Interviewer: How does a nanobody grip a surface where leucines and alanines lie among acidic and basic side chains? That is the problem at this helix-and-loop site on quinone reductase from Rhodobacterales.

The target sequence is: MAKMTLAALSGSLRAGSMSTQMRDTLPELAPDGMQVDCVDIHDVPLFNEDLRVEGVSPPAVARICNALAQADGIVICSPEHNRSVPGVLKMVTDWASTEKGAPLKGKPMVVLTQSSGARGGNLAHYAWRQILSVIGADVVVGPDVSIGLMQDKLQDGRVVDDRARDQIARQLDLLAARIELRRR

The starting nanobody is: EVQLVESGGGLVQAGGSLRLSCAASGRTDNTAIMGWFRQAPGKERTFVARIGAVTGRTYYADSVKGRFTISRDNAKNTVYLQMNSLKPEDTAIYYCAAEVLGPSGYVVDYWGQGTQVTVSS

A model of the two together, with the target as the first chain:
């Protein structure tokens, strides 16, 4: 497999969140040649263009957007907050969409959602597809990963449920295929 | 545009082995995820095995782990299913499937016509 680097984002700032545990599982599911960079977003400010002074973005924005720009592909690990995307990840995508260099435009991406309920954050999942479409990201469409009853699938900070791991691993396979296709 | 043709099915005694082949023609590249599904009489089509395109990662249904092996020969554009230690409950029509990633990231599923595997007790 050709070498590739993924940037992985968690949509929750809460320590030990289920979305963060899902993100943190990605490196062990990655095949040889795929490096997963788990990008910390806890310090991203609320989106406010006044904070960009003479074209210089806040340090957190610059760090996050550089990681996104350098990645061959991006994985979003998102909870569902009030039937929608979490605010912190929305701030990241708002900043990235206005950043010089457009780090999300044309970028291969997959969206993984989860919830404690049976639906697995499926409404957040579709909201992400709408948001990323206007940004022009290259989101792999279907099959969707929206993992329900997530609390029963975790142990020691990691996804341990075999079916959930298989679903996530297959998304990494699809993302790798998309990255390779775009390199041609 | 993508055509899948299965072969290698037949009648075999319990405990025996068979090797299924799936030849892909048309527009296939090494980014297609290939797999096998099966349908027993009167039942729904169920997953058997899958092999990732770029990663080469293999996936198996619990009922076949340790007995079946999926493999790929990219030069021949062919996927194989080696079935060992066959049981009567493995009797089914076996379908080859391809998940082909389109230019815009859209996944399209293609199916073969199926090949019959019958395991006698």
């Amino acid at each position: 497999m050709a070498k590739m680097t993924l940037a992985a984002l968690s949509g929750s700032l809460r320590a030990g969140s289920m979305s963060t545990q899902m993100r943190d599982t990605l490196p062990e599911l990655a095949p040889d040649g795929m490096q997963v960079d788990c990008v910390d977003i806890h310090d991203v400010p609320l989106f406010n263009e006044d904070l960009r002074v003479e074209g210089v973005s806040p340090p957190a924005v610059a760090r996050i957007c550089n990681a996104l720009a350098q990645a061959d592909g991006i994985v979003i690990c998102s909870p569902e907050h009030n039937r929608s995307v979490p605010g912190v990840l929305k701030m990241v995508t708002d900043w990235a969409s206005t950043e010089k260099g457009a780090p999300l435009k044309g970028k291969p991406m997959v969206v993984l959602t989860q919830s404690s309920g049976a639906r697995g954050g499926n409404l957040a999942h579709y909201a992400w597809r709408q948001i990323l479409s206007v940004i022009g990201a290259d989101v792999v469409v279907g099959p969707d990963v929206s993992i329900g009853l997530m609390q029963d699938k975790l142990q020691d900070g990691r996804v341990v449920d075999d079916r959930a791991r298989d679903q996530i691993a297959r998304q990494l396979d699809l993302l790798a295929a998309r990255i390779e296709l775009r390199r041609r | 545009e993508v055509q899948l043709v299965e072969s290698g099915g037949g009648l075999v005694q319990a405990g025996g082995s068979l090797r299924l082949s799936c030849a892909a023609s048309g527009r296939t590249d090494n980014t297609a995820i290939m797999g096998w599904f099966r349908q027993a009489p009167g039942k729904e089509r169920t997953f058997v095995a899958r092999i990732g395109a770029v990663t080469g990662r293999t996936y198996y249904a619990d009922s076949v782990k340790g007995r079946f092996t999926i493999s790929r020969d990219n030069a021949k554009n062919t996927v194989y299913l080696q079935m060992n230690s066959l049981k009567p409950e493995d009797t089914a029509i076996y379908y080859c499937a391809a998940e082909v990633l389109g230019p815009s990231g859209y996944v399209v599923d293609y199916w073969g016509q199926g090949t019959q595997v019958t395991v006698s007790s």

Designer: It has to cover the greasy patches while leaving the charges with partners or water. All structures and binding effects here are model predictions, not experimental findings. Numbering is sequential along each chain, with no antibody scheme, and each design mutates the best nanobody so far, the parent sequence.

Interviewer: In the binder's CDR1 loop, Asp29 forms a salt bridge and Asn30 a hydrogen bond with target Arg184, while Thr31 rests against target Ala177 and Glu180. Does Asp29Phe+Asn30Ile+Thr31Ile make a better binder?

Designer: No, a worse one is predicted, with no reliable bound arrangement. Trading these polar groups for hydrocarbon may remove too much anchoring. The parent sequence stays.

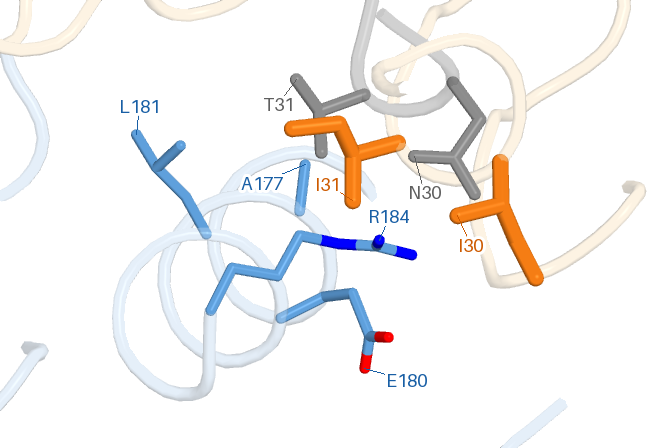
Thr31Ile and Asn30Ile near target Ala177, Glu180, Leu181 and Arg184, with old side chains gray, new ones orange and target residues blue. These views use one predicted model apiece and draw its polar contacts as dashes; the text counts only contacts that most of the models share.

Interviewer: Binder Thr55, in CDR2, touches target Pro31 and hydrogen-bonds to Asp173. Changing it along with Thr31, would Thr31Arg+Thr55Arg be a stronger or weaker candidate?

Designer: Weaker, the prediction suggests, and its placement is uncertain. Long arginines may not fit where compact threonines sit.

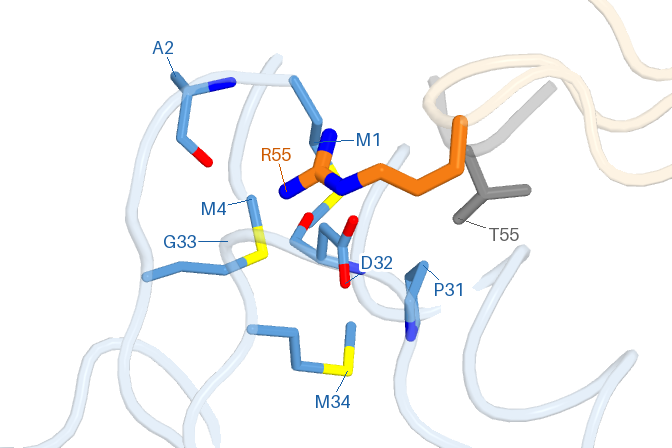
Thr55Arg overlaid on the parent's pose, near target Met1, Pro31 and Asp32.

Interviewer: Binder Gly52 grazes target Asp173. In CDR3, Leu101 lies against target Ala177 and Arg178, and Gly102's backbone hydrogen-bonds to that arginine. Before I order Gly52Leu+Leu101Phe+Gly102Ser, does it hurt binding?

Designer: Yes, predicted binding suffers, and no dependable pose emerges. Every mutation adds bulk, so crowding is plausible.

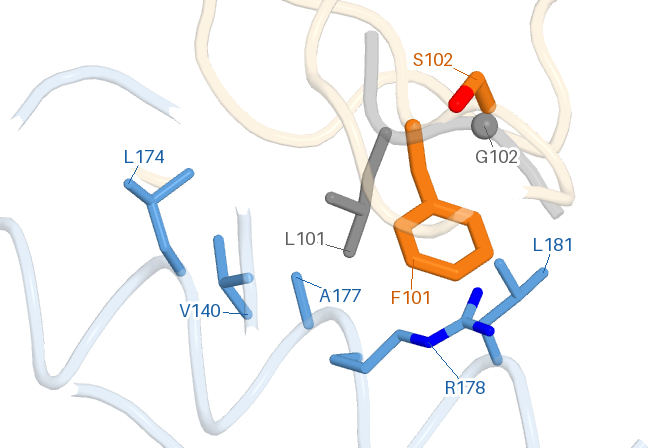
Leu101Phe and Gly102Ser overlaid on the parent's pose, near target Val140, Ala177 and Arg178.

Interviewer: Binder Tyr59 contacts target Asp166, Ala169 and Arg170, hydrogen-bonding to Arg170's backbone and, like Thr55, to Asp173. Binder Tyr106 leans on target Val141. Is Thr55Arg+Tyr59His+Tyr106Arg better, worse or the same?

Designer: Worse, as modelled, with its contacts unresolved. Disturbing the hydrogen bonds around Asp173 could be responsible.

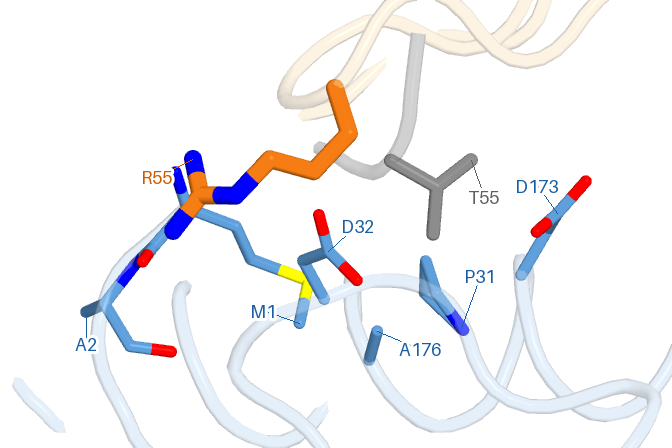
Thr55Arg overlaid on the parent's pose, near target Pro31, Asp173 and Ala176.

Interviewer: Binder Arg57 pairs with target Asp173, touches Ala169 and hydrogen-bonds to Leu29's backbone. Does replacing it alongside Gly52 and Tyr106, in Gly52Asp+Arg57Thr+Tyr106Ile, improve the binder?

Designer: No, it is predicted to be worse. There is no trustworthy pose, but removing a positive charge and adding a negative one near Asp173 probably invites repulsion.

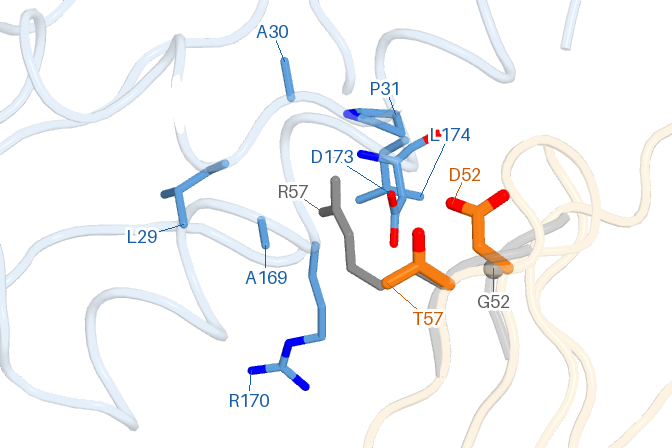
Arg57Thr and Gly52Asp overlaid on the parent's pose, near target Leu29, Ala169 and Asp173.

Interviewer: Return to binder Thr31, against target Ala177 and Glu180, and Gly102, bonded to target Arg178. Would Thr31Arg+Gly102Trp be stronger or weaker?

Designer: Weaker, it seems from the prediction. Without a settled pose, I cannot tell which large side chain is the trouble.

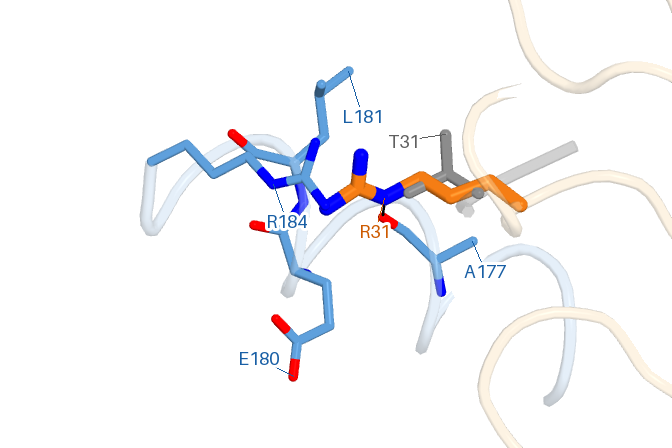
Thr31Arg near target Ala177, Glu180, Leu181 and Arg184.

Interviewer: Binder Val54 nestles among target Met1, Ala176, Ala177 and Glu180, Val107 skims target Val141, Gly142 and Leu174, and Asn30 bonds to target Arg184. Does Asn30Gly+Val54Ala+Val107Ala hurt binding?

Designer: Yes, binding is expected to suffer, and the placement is unclear. Trimming these side chains likely sacrifices contact surface. The starting nanobody remains the parent sequence.

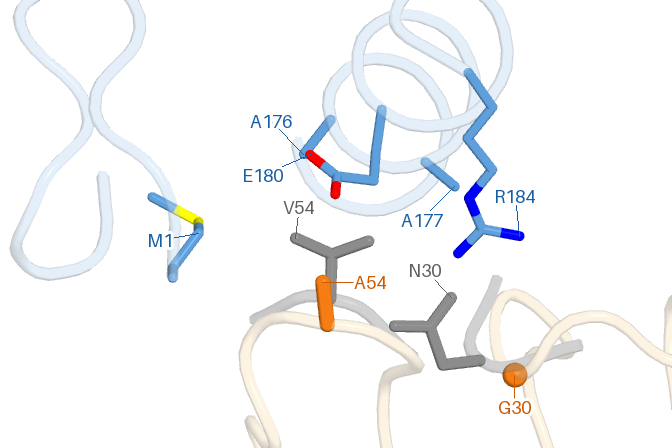
Val54Ala and Asn30Gly overlaid on the parent's pose, near target Met1, Ala176, Glu180 and Arg184.

Interviewer: Asp29Ala+Tyr106Pro replaces the binder's salt-bridge partner for target Arg184 and its ring against target Val141. Is it better, worse or the same?

Designer: Worse, by prediction, with no convincing pose. The lost charge may matter, or proline may distort CDR3 beside Gly105, which bonds backbone to backbone with target Val141.

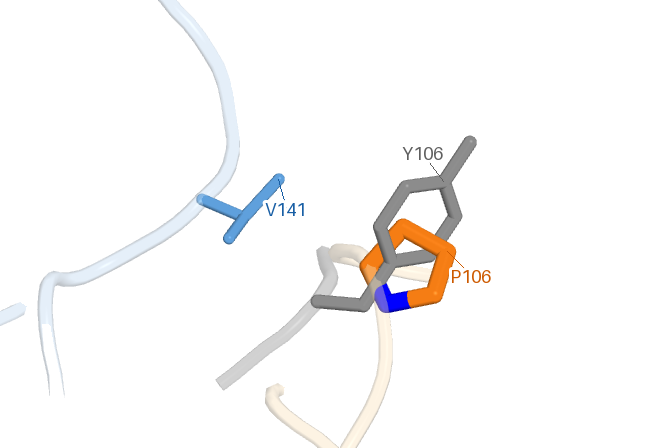
Tyr106Pro beside target Val141.

Interviewer: Binder Asn30 bonds to target Arg184, and the backbones of Gly102 and Pro103 to target Arg178. Does Asn30Ile+Gly102Leu+Pro103Asp make a better binder?

Designer: Yes, a far better one is predicted, and it becomes the parent sequence. Ile30 settles against target Leu181, while Leu102 and Asp103 keep the backbone bonds to Arg178. Binder Arg50 gains a salt bridge with target Asp166, and binder Arg57 and Val107 gain packing against target Asp173 and Leu174, respectively. Binder Thr31 leaves target Glu180, and Tyr59 loses its bond to target Arg170's backbone.

Isoleucine plausibly suits the greasy Leu181, and aspartate may complement the positive Arg178, but no mutation earns the credit alone. Asn30Ile also appears in an earlier losing combination, so its companions matter.

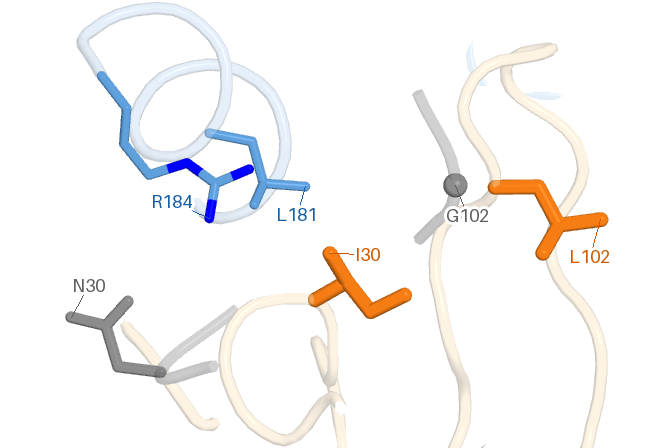
Asn30Ile and Gly102Leu near target Leu181 and Arg184, with the earlier binder overlaid on this design's pose.

Interviewer: In this parent sequence, Glu99 forms a salt bridge with target Arg170, and Tyr106 still meets target Val141. Would Glu99Asp+Tyr106Gly be stronger or weaker?

Designer: Much weaker, as computed. Neither new residue holds a steady contact, and the pose shifts, taking binder Leu101 from target Ala177, Arg178 and Leu181 over to Pro143. Aspartate may be too short to reach Arg170, and glycine may loosen the loop.

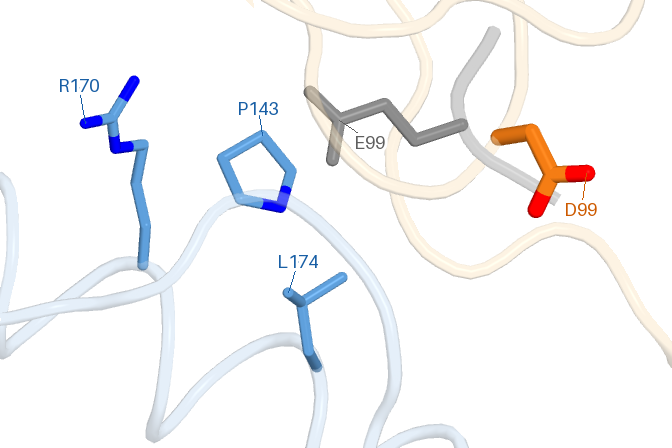
Glu99Asp near target Pro143, Arg170 and Leu174.

Interviewer: Binder Ala53, in CDR2, has no lasting target contact, whereas Tyr106 has target Val141. Before Ala53Ile+Tyr106Arg goes on the order sheet, does it hurt binding?

Designer: No, it is actually predicted to help, and both mutations carry forward. Ile53 makes no steady contact either, and Arg106 only brushes Val141, so the contacts do not explain the gain.

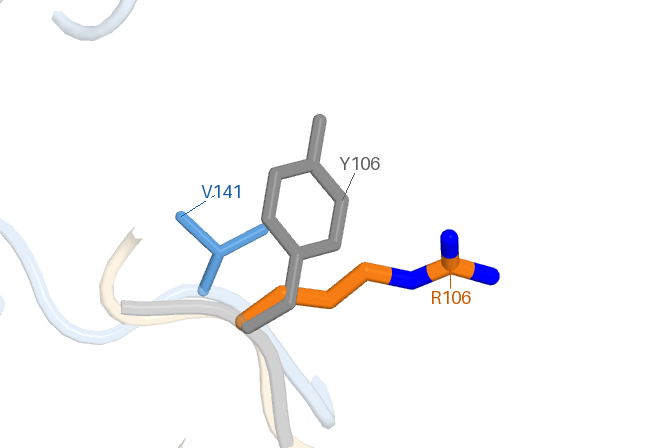
Tyr106Arg beside target Val141.

Interviewer: The backbones of binder Asp29 and Leu102 now bond to target Arg184 and Arg178, respectively, with Arg106 just reaching target Val141. Is Asp29Phe+Leu102Ser+Arg106Tyr better, worse or the same?

Designer: Far worse in the prediction. Phe29 hardly meets Arg184, though Ser102 keeps its backbone bond, Tyr106 regains Val141, and binder Ile30 adds contact with target Glu180 and Arg184. Losing an acid and a hydrogen bond near Arg184 may contribute, but that change is not isolated.

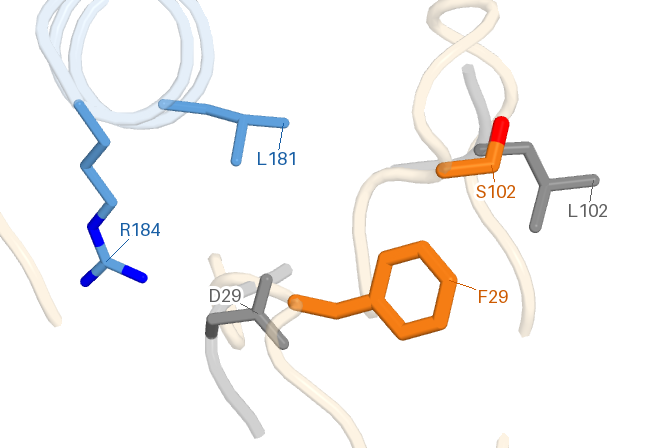
Leu102Ser and Asp29Phe near target Leu181 and Arg184.

Interviewer: Binder Arg50 pairs with target Asp166 but presses against the like-charged Arg170. Binder Thr55 touches target Pro31 and bonds to Asp173. Does Arg50Tyr+Thr55Ile make a better binder?

Designer: No, a worse one is expected. Tyr50 lies against Arg170, Ile55 contacts target Pro31, Asp173 and Ala176, and binder Arg57 and Tyr59 gain bonds to the target backbone. Those gains and the relieved repulsion apparently cannot repay the lost salt bridge and threonine hydrogen bond.

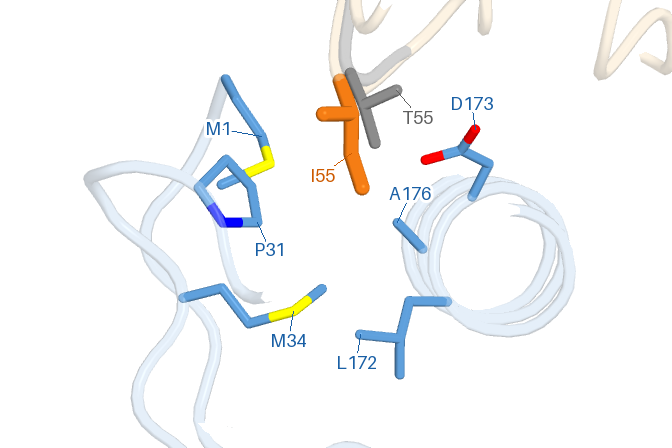
Thr55Ile near target Pro31, Asp173 and Ala176.

Interviewer: Binder Leu101 sits against target Val140, Ala177 and Arg178. Binder Val107 covers target Gly142 and Leu174 and pairs backbones with Val141, which binder Arg106 grazes. Does Leu101His+Arg106Met+Val107Met hurt binding?

Designer: Yes, predicted binding suffers badly. His101 retains Ala177 and Arg178 and bonds to Leu174's backbone, Met106 skims Val141, and Met107 keeps only Leu174. Both binder positions 105 and 107 lose their backbone bonds to Val141, suggesting that the new side chains disturb how CDR3 lies along the target loop.

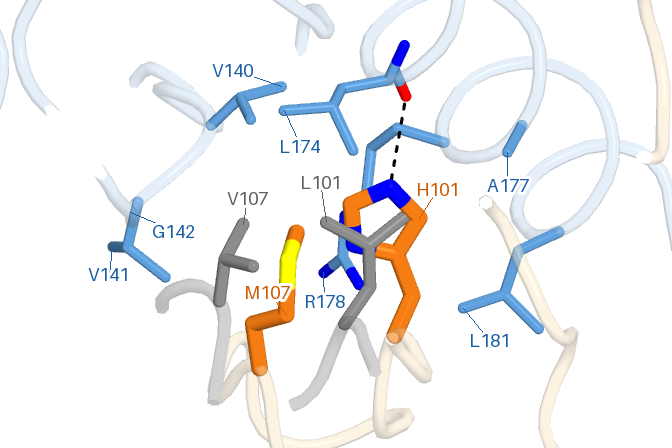
Leu101His and Val107Met near target Val140, Val141, Leu174 and Arg178.

Interviewer: With binder Ile30 on target Leu181, and Val107 along target Val141, Gly142 and Leu174, would Ile30Leu+Val107Trp be stronger or weaker?

Designer: Much weaker, the model suggests. Leu30 still meets Leu181, but Trp107 lies over target Gly142 and Pro143, giving up Leu174 and the backbone bond to Val141. Binder Leu101 picks up Leu174. Tryptophan's bulk is the likelier cause, though Leu30 cannot be cleared.

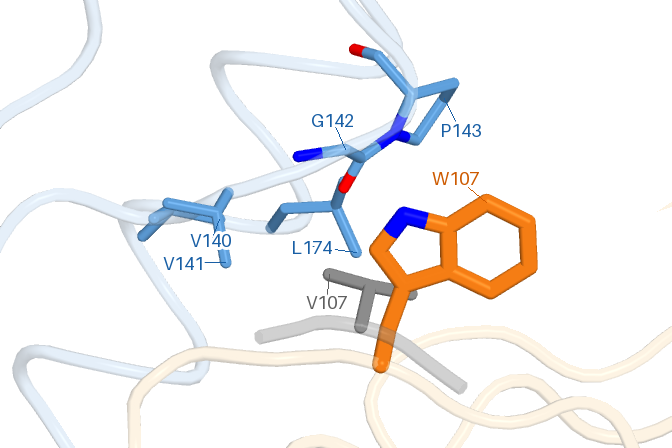
Val107Trp near target Val141, Gly142, Pro143 and Leu174.

Interviewer: Binder Arg57 engages target Leu29, Ala169 and Asp173, Leu101 covers target Val140, Ala177 and Arg178, and Gly105 pairs backbones with target Val141. Is Arg57Trp+Leu101Phe+Gly105His better, worse or the same?

Designer: Far worse, as modelled. Trp57 rests on Leu29 and Ala169, Phe101 adds target Leu174 and Leu181, and His105 touches Val141 and bonds to target Asp138. But the Asp173 salt bridge disappears, as do the bonds to Leu29, to Arg178, and from position 105 to Val141. Extra packing seems a poor trade for that polar network.

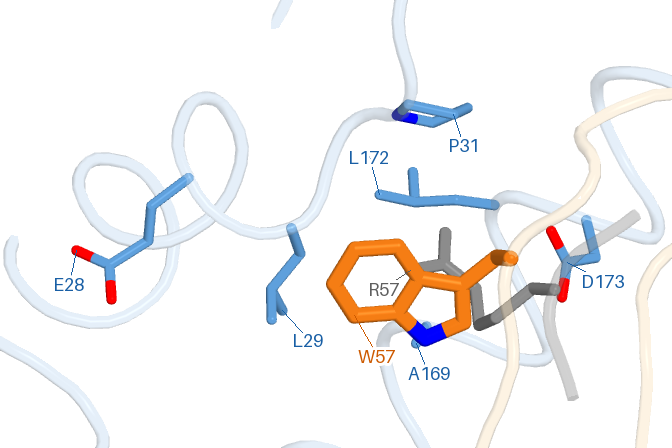
Arg57Trp near target Leu29, Ala169 and Asp173.

Interviewer: Which design comes out best overall?

Designer: The one carrying Asn30Ile+Ala53Ile+Gly102Leu+Pro103Asp+Tyr106Arg. It is predicted to bind far better than the start, with a confidently modelled interface.

Its sequence is: EVQLVESGGGLVQAGGSLRLSCAASGRTDITAIMGWFRQAPGKERTFVARIGIVTGRTYYADSVKGRFTISRDNAKNTVYLQMNSLKPEDTAIYYCAAEVLLDSGRVVDYWGQGTQVTVSS

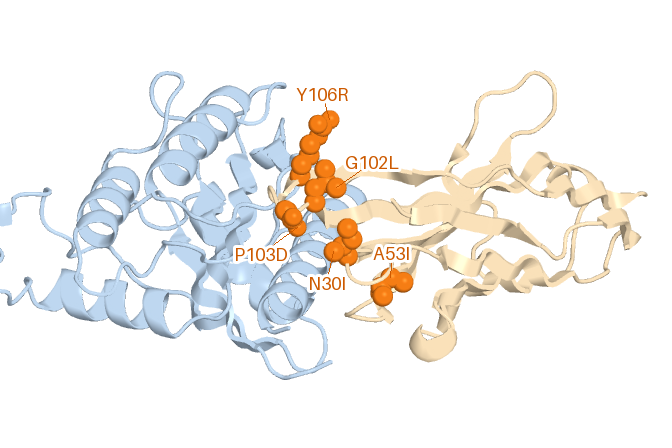
The whole final complex, with the target pale blue, the binder pale orange and side chains that differ from the start as orange spheres.

Interviewer: What does this target want from a binder?

Designer: The predictions favor moderate-sized aliphatic side chains on its greasy patches: binder Ile30 on target Leu181, Ile33 and Val107 on target Leu174, and Val54 and Leu101 around target Ala177. They also favor partners for its charges: binder Arg50 for target Asp166, Glu99 for target Arg170, and Arg57 with Thr55's hydroxyl for target Asp173. Backbone bonds complete the grip, from binder 29 to target Arg184, 102 and 103 to target Arg178, and 105 and 107 to target Val141.

Because the mutations come in groups, single-position rules remain inferences. Still, the predictions argue against stripping those polar partners, shortening Glu99, or putting bulky rings at binder 29, 101 or 107. They favor added hydrophobic contact where the salt bridges and CDR3's backbone bonds survive.